The target was the ribonuclease P protein component from Mobiluncus, possibly a single domain of it: MLAKANRLTRAQDFRQAMREGCHAHCHNMVFHQYLGNGSEPARIGFVVAKRFVKHATGRNLVKRRLRHLVRDRITEFPAGSLNVFYAKAGIAEVDYPQLENQIQILLRKMAHKQHGDRDFVSPSRSC

The starting binder was a nanobody (VHH): DVQLVESGGGLVQPGGSLRLSCAASESGARLYTVAWYRQGPGEQRELVAVIMYSGDADYADSVKGRFTISRDNAKNMVYLLMSNLRPEDTAVYYCNRSPNAPWGQGTQVTVSS

Modelled complex:
């Protein structure tokens, strides 16, 4: 399970990550990150819409897999950051090794964008 | 946040190589994601390469195929191997954990015939 201190729970924090953060795309997810300047633990949240995964049990399964993968990689998230993984079409059909690979790709792309921030208009890149 | 210390710069001919090193200035701070940057004369600081704790890395287009970022987590060190150097690579090189963290002094790399 993802530690309580690392959970994004407030609606305003989801909005801040998605509206004011950078984003990176992969086949089945969009990753949003607002890079703060504090020292508190990174917070991570997950969005799985009904239009992509019809049943609540399926949505909960997807979220559980993502939380597990993020927990194992918590050191890759900057302190003070607000992070949202937004699931897209096909997410329920992705096997665990491929889901893991997409997470790693998204984290690498985001690190590049946040450290190379020369222009706030960031083009989306495929995985 | 701890300041990082850059070393390994110097004067080198075009086509030459250098390896830069990045270390924490004092004990205790484990390096996670680290990036190398450079600032040429009269220019803004720009990203060169970034490496995650896992060793996964990415590069600016201008240095792909010539530069390699690496790390030794046991020694808490990050490196930048620069090969096939060009005059336009002349800059002060910096490493940092975040664009918001304190910057070090940098290390000068000069590529000149």
């Amino acid at each position: 399970m993802l530690a309580k201190a690392n959970r994004l729970t407030r609606a305003q924090d989801f909005r801040q990550a998605m509206r004011e953060g950078c984003h990176a795309h992969c086949h089945n997810m969009v990753f949003h990150q607002y890079l703060g300047n504090g020292s508190e633990p990174a917070r991570i949240g997950f969005v799985v819409a009904k239009r992509f995964v019809k049943h609540a049990t399926g949505r909960n399964l997807v979220k559980r897999r993502l939380r597990h993968l993020v927990r194992d990689r918590i050191t890759e998230f900057p302190a003070g950051s607000l992070n949202v993984f937004y699931a897209k079409a096909g997410i329920a059909e992705v096997d665990y090794p491929q889901l893991e690979n997409q997470i790693q790709i998204l984290l690498r792309k985001m690190a590049h964008k946040q450290h190379g921030d020369r222009d706030f208009v960031s083009p989306s890149r495929s995985c | 946040d701890v300041q990082l210390v850059e070393s390994g710069g110097g004067l080198v001919q075009p086509g030459g190589s250098l390896r830069l090193s990045c270390a924490a200035s004092e004990s205790g701070a484990r390096l996670y994601t680290v990036a190398w940057y450079r600032q040429g004369p009269g220019e803004q600081r720009e990203l060169v390469a970034v490496i995650m704790y896992s060793g996964d890395a990415d590069y600016a287009d201008s240095v792909k195929g010539r530069f390699t970022i690496s790390r030794d987590n046991a020694k808490n060190m990050v490196y930048l191997l620069m090969s096939n150097l060009r005059p336009e690579d002349t800059a002060v090189y910096y490493c940092n954990r975040s664009p918001n963290a304190p910057w070090g002094q940098g290390t000068q790399v000069t590529v000149s015939s």

Residues are numbered sequentially along each chain, not by an antibody scheme. All structures and binding outcomes here were computed, and none was measured.

The site on the target included helical residues Thr75 and Glu76, the loop from Phe77 to Ala79, and a helical face running from Leu107 to His115. At the start, the binder's CDR2 lay against Glu76 and that face, while CDR1, CDR3 and framework side chains gathered around His115. Each trial was built on the baseline, the best design up to that point.

Trial 1 made Val50Lys in CDR2, and the predicted interface was far worse than the baseline's. Valine had packed against target Ala111, His112 and His115, whereas the lysine variant could not be placed reliably. A long, charged side chain probably fitted poorly in this close-packed spot.

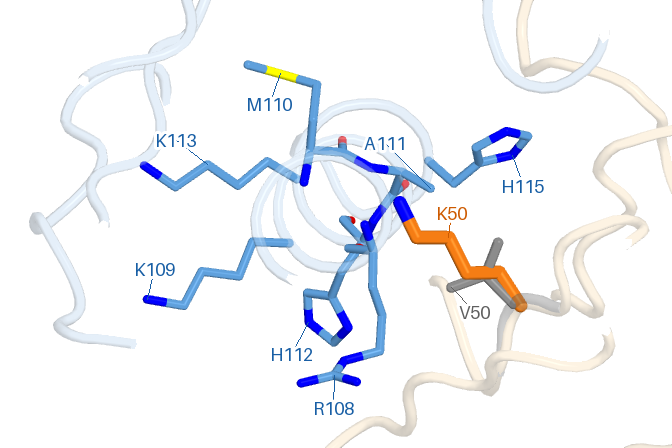
Val50Lys overlaid on the earlier pose near target Ala111, His112 and His115, with the old side chain gray, the new one orange and target residues blue. Each close-up shows one of several predicted models, with close polar atoms joined by dashes; the discussion ignores those that don't recur across predictions.

Carrying Arg97Lys in CDR3, the binder of trial 2 was predicted to bind more strongly. Both side chains are positive and both only grazed target His115, so the contacts did not explain the gain. Lys97 joined the baseline.

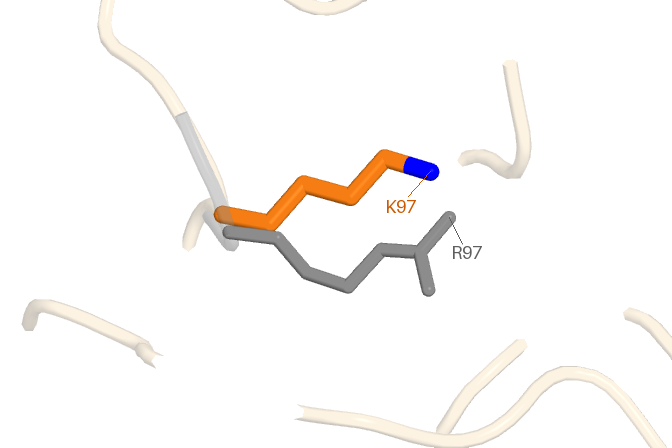
Arg97Lys, with no target residue close enough to draw.

In trial 3, grafting Asp56Glu onto CDR2 loosened the modelled grip. Aspartate had packed against target Arg108 and formed a salt bridge with it. Glutamate, one carbon longer, instead paired with target Arg73 and hydrogen-bonded to Gln104. The charge was conserved, but the new partners apparently did not make up for Arg108.

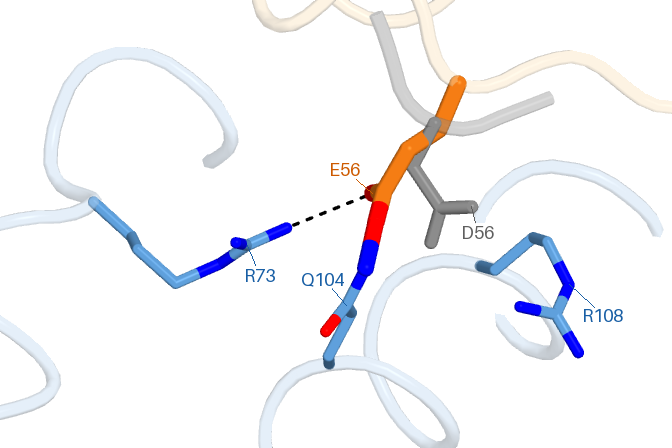
Asp56Glu with target Arg73, Gln104 and Arg108.

With Tyr53Arg in CDR2, trial 4 gave a much poorer predicted interface. The tyrosine had rested on target Thr75 while hydrogen-bonding through its backbone to Glu76. Arginine might seem a natural partner for that acid, yet no dependable pose emerged, suggesting that the ring's packing mattered more than an added charge.

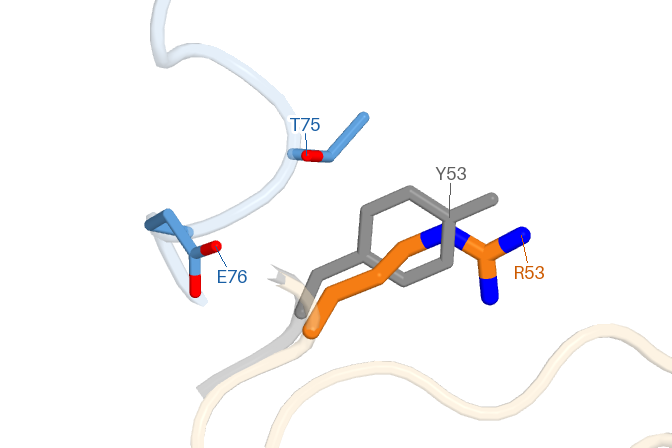
Tyr53Arg with target Thr75 and Glu76.

Trial 5 combined Ala35Gln in CDR1 with Ser98Thr in CDR3, and the binder was expected to be far weaker. Ala35 had packed against target His115, Ser98 had just brushed it, and the variant had no convincing pose. The extra bulk may have crowded the histidine, though neither substitution could be blamed individually.

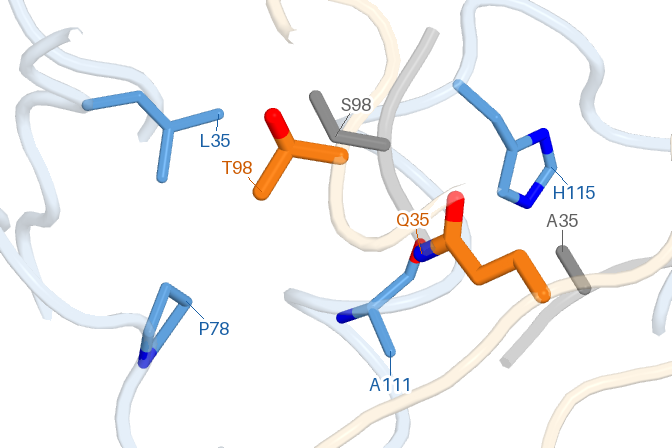
Ala35Gln and Ser98Thr with target Leu35, Pro78, Ala111 and His115.

Introducing Thr33Ser into CDR1 in trial 6 weakened the predicted hold. Threonine had been marginally in contact with target Glu76, Ala111 and His115, and serine made a hydrogen bond to His115. However, the pose shifted. Binder Tyr32 gained target Phe77 and Pro78, and Pro99 gained Gln114, but Leu47 lost His112 and Gly116, and Val50 lost Ala111. Here the losses seemed to outweigh the gains.

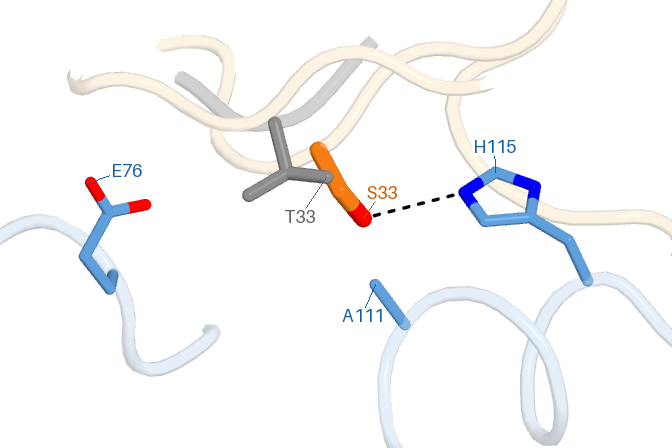
Thr33Ser with target Glu76, Ala111 and His115.

For Met52Leu in CDR2, trial 7 predicted a better interface than the baseline's. Leucine packed against the same target residues as methionine: Glu76, Leu107 and Arg108. Being less flexible, it may have filled this space with less loss of freedom. Leu52 was carried forward.

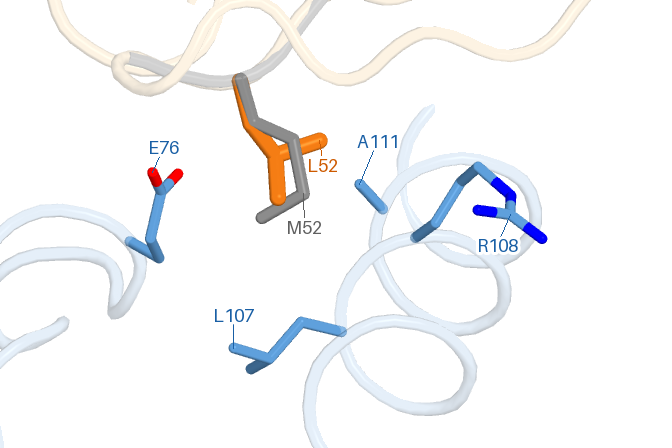
Met52Leu with target Glu76, Leu107, Arg108 and Ala111.

Bearing Leu52Val, the binder in trial 8 was predicted to be much weaker. Leucine's packing on target Glu76, Leu107 and Arg108 gave way to an unreliable pose. Valine is also hydrophobic, but it is shorter than leucine or methionine and probably lacked the reach.

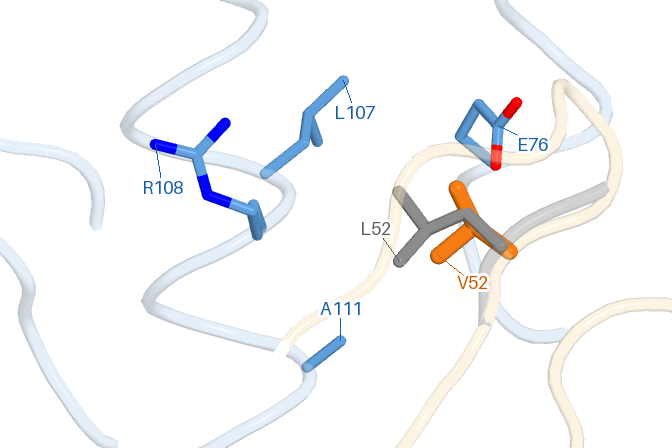
Leu52Val overlaid on the earlier pose, with target Glu76, Leu107, Arg108 and Ala111.

In trial 9, placing Asp58Leu in CDR2 greatly loosened the computed grip. Aspartate had lain against target Arg108 and His112 and hydrogen-bonded to the histidine. The leucine variant found no credible placement, plausibly because it offered neither charge nor hydrogen bonding to these polar neighbours.

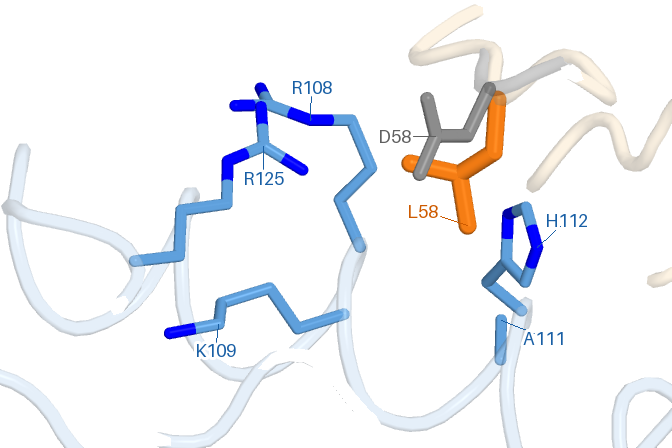
Asp58Leu overlaid on the earlier pose, with target Arg108, His112 and Arg125.

Trial 10 made Asp58Asn, and the modelled interface was worse than the baseline's. Asparagine kept the packing on target Arg108 and His112 but lost the hydrogen bond. Because it has nearly aspartate's shape, the result pointed to the negatively charged carboxylate as the useful feature.

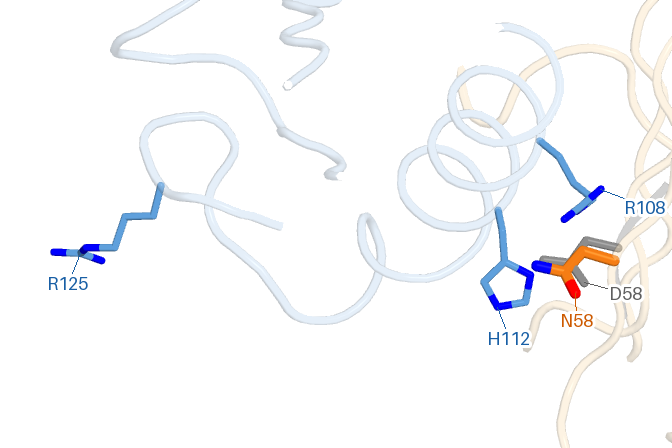
Asp58Asn with target Arg108, His112 and Arg125.

With Asp56Lys and Asp58Glu together, trial 11 yielded a far weaker predicted binder. Both aspartates had contacted target Arg108, with Asp58 also bonding to His112, and the variant had no trustworthy pose. Lysine could have been repelled by the arginine, and glutamate could have been too long, but the trial did not separate these effects.

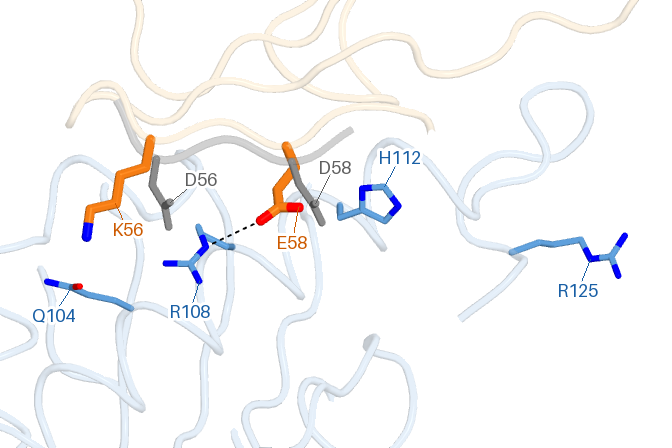
Asp56Lys and Asp58Glu with target Gln104, Arg108, His112 and Arg125.

Grafting Ala57Val onto CDR2 in trial 12 sharply reduced the predicted hold. Neither residue did more than skim target Arg108. Elsewhere, binder Val50 lost target Ala111 and His112, while binder Arg45 picked up Phe120. The branched side chain may have acted indirectly, changing how CDR2 sat against the helix.

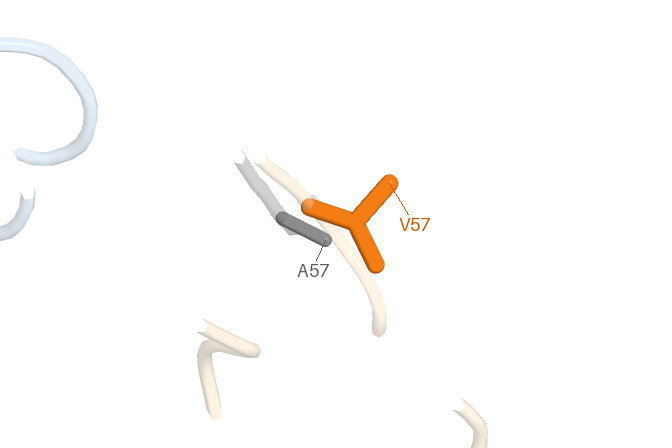
Ala57Val, with no target residue near enough to show.

Trial 13 made Ser98Gly, and the computed interface fell below the baseline's. Position 98 stayed at the fringe of target His115, but neighbouring binder Pro99 lost its packing on that histidine. Glycine's flexibility may have left CDR3 less well positioned.

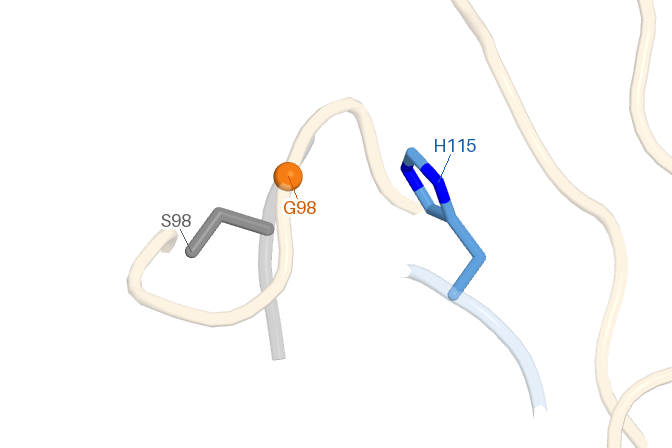
Ser98Gly with target His115.

Carrying Thr33Asp and the CDR2 substitution Tyr59Pro, the binder of trial 14 was expected to bind far more weakly. Thr33 had lightly touched target Glu76, Ala111 and His115, and Tyr59 had grazed His112. No reliable pose remained. An acid near Glu76 or a proline distorting the backbone could each have been responsible.

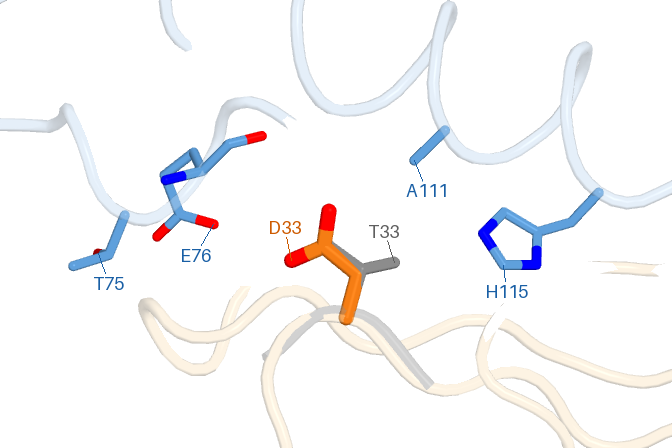
Thr33Asp overlaid on the earlier pose, with target Thr75, Glu76, Ala111 and His115.

In trial 15, adding Thr33Ser and Ser98Asn tightened the predicted grip. Ser33 again hydrogen-bonded to target His115, and binder Tyr32 again gained Phe77 and Pro78, this time without the losses seen in trial 6. Asn98, like serine, only brushed His115. It was tempting to credit the asparagine, but it was never tested alone, and the baseline had also acquired Leu52 since trial 6. Both substitutions were kept.

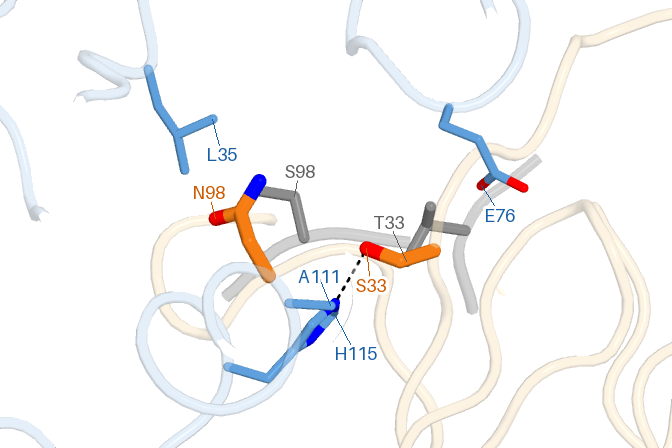
Thr33Ser and Ser98Asn with target Leu35, Glu76, Ala111 and His115.

Trial 16 made Leu52Val on this updated baseline, and the predicted interface was far worse. Leucine had packed against target Glu76, Leu107, Arg108 and Ala111. Valine lost Arg108 and scarcely reached the other three, supporting the idea that it was too short.

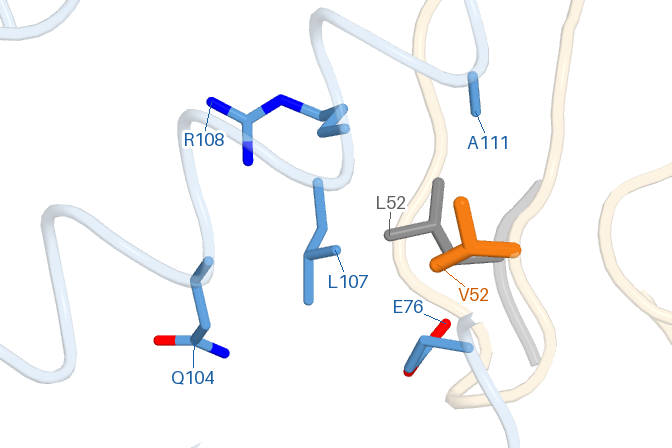
Leu52Val with target Glu76, Gln104, Leu107, Arg108 and Ala111.

Bearing Tyr32Ser in CDR1 and Tyr53Leu, the binder in trial 17 was modelled as much weaker. Tyr32 had covered target Thr75, Phe77, Pro78 and Ala79, whereas serine packed only on Glu76. Leu53 lay against Thr75 and Glu76 but lacked the backbone hydrogen bond. The pose shifted, bringing new contacts that included a salt bridge from binder Asp58 to target Arg108, but binder Leu47, Val50 and Leu52 each lost a partner. Removing both rings probably unseated this edge of the interface, although their shares were unknown.

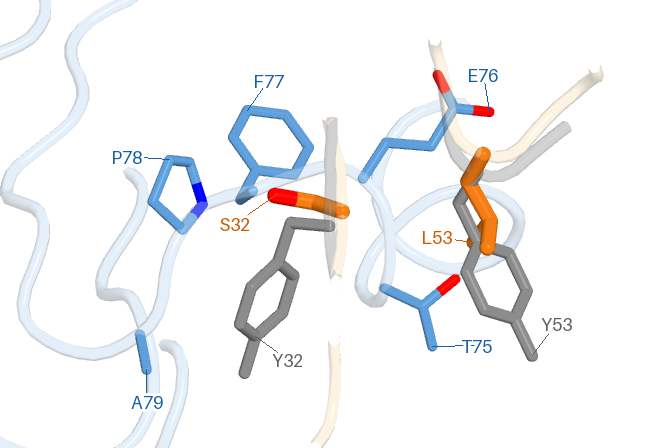
Tyr32Ser and Tyr53Leu with target residues Thr75 to Ala79.

Putting Tyr32Phe into the baseline in trial 18 loosened its computed hold. The ring still packed on target Thr75, Phe77 and Pro78 but no longer on Ala79, while binder Pro99 gained target Arg118. Tyrosine's hydroxyl apparently supplied useful reach along the loop.

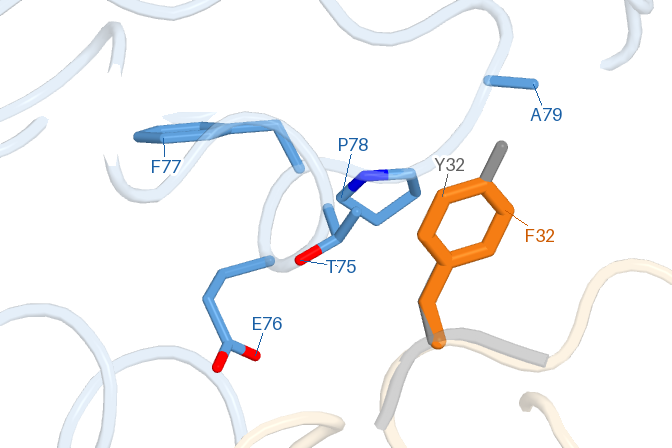
Tyr32Phe with target residues Thr75 to Ala79.

Trial 19 made Pro99Ile in CDR3, and the predicted interface was better than the baseline's. Proline had packed only on target His115. Isoleucine packed on Gln114, His115 and Gly116 and formed a backbone-to-backbone hydrogen bond with Gln114, perhaps helped by the backbone NH that proline lacks. Binder Tyr32 gained a hydrogen bond to the backbone of target Ala79, and Arg108 gained a hydrogen bond from the binder's Ala57 backbone and a salt bridge from Asp58. Binder Tyr37 and Leu47 gave up some packing on the target histidines. Ile99 was retained.

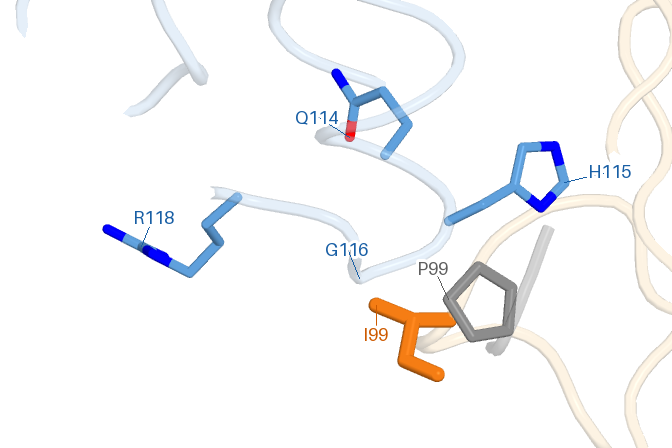
Pro99Ile with target Gln114, His115, Gly116 and Arg118.

The best design overall carried Thr33Ser, Met52Leu, Arg97Lys, Ser98Asn and Pro99Ile. It had a confidently modelled interface and was predicted to bind far better than the starting nanobody.

Its sequence was: DVQLVESGGGLVQPGGSLRLSCAASESGARLYSVAWYRQGPGEQRELVAVILYSGDADYADSVKGRFTISRDNAKNMVYLLMSNLRPEDTAVYYCNKNINAPWGQGTQVTVSS

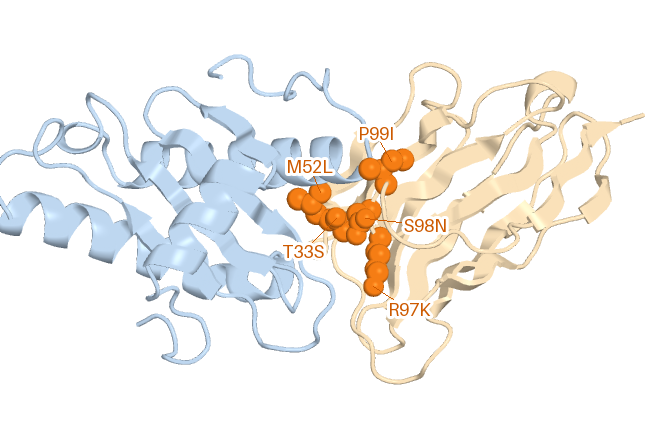
The final complex, with the target pale blue, the binder pale orange and the side chains that differ from the start as orange spheres.

Along the target's Thr75 to Ala79 stretch, the predictions favored tyrosines at binder positions 32 and 53, with the backbone of 53 and 54 hydrogen-bonding to Glu76. Against the helix, they favored valine over lysine at 50 and a hydrophobic side chain with enough reach at 52, where leucine did best. Near target Arg108 and His112, they favored short acids at binder 56 and 58, with a small alanine between them.

Around target His115, the preferred binder had a small Ala35, hydrogen bonds from Tyr37 and Ser33, and Ile99 extending the contact to Gln114 and Gly116. Ser33 was favored only in the design that also had Asn98 and Leu52, and the benefit of Lys97 remained unexplained. The predictions argued against positive charge at binder 50 or 53, valine at 52 or 57, glycine at 98, removing the hydroxyl at 32, lengthening Asp56 and neutralizing Asp58.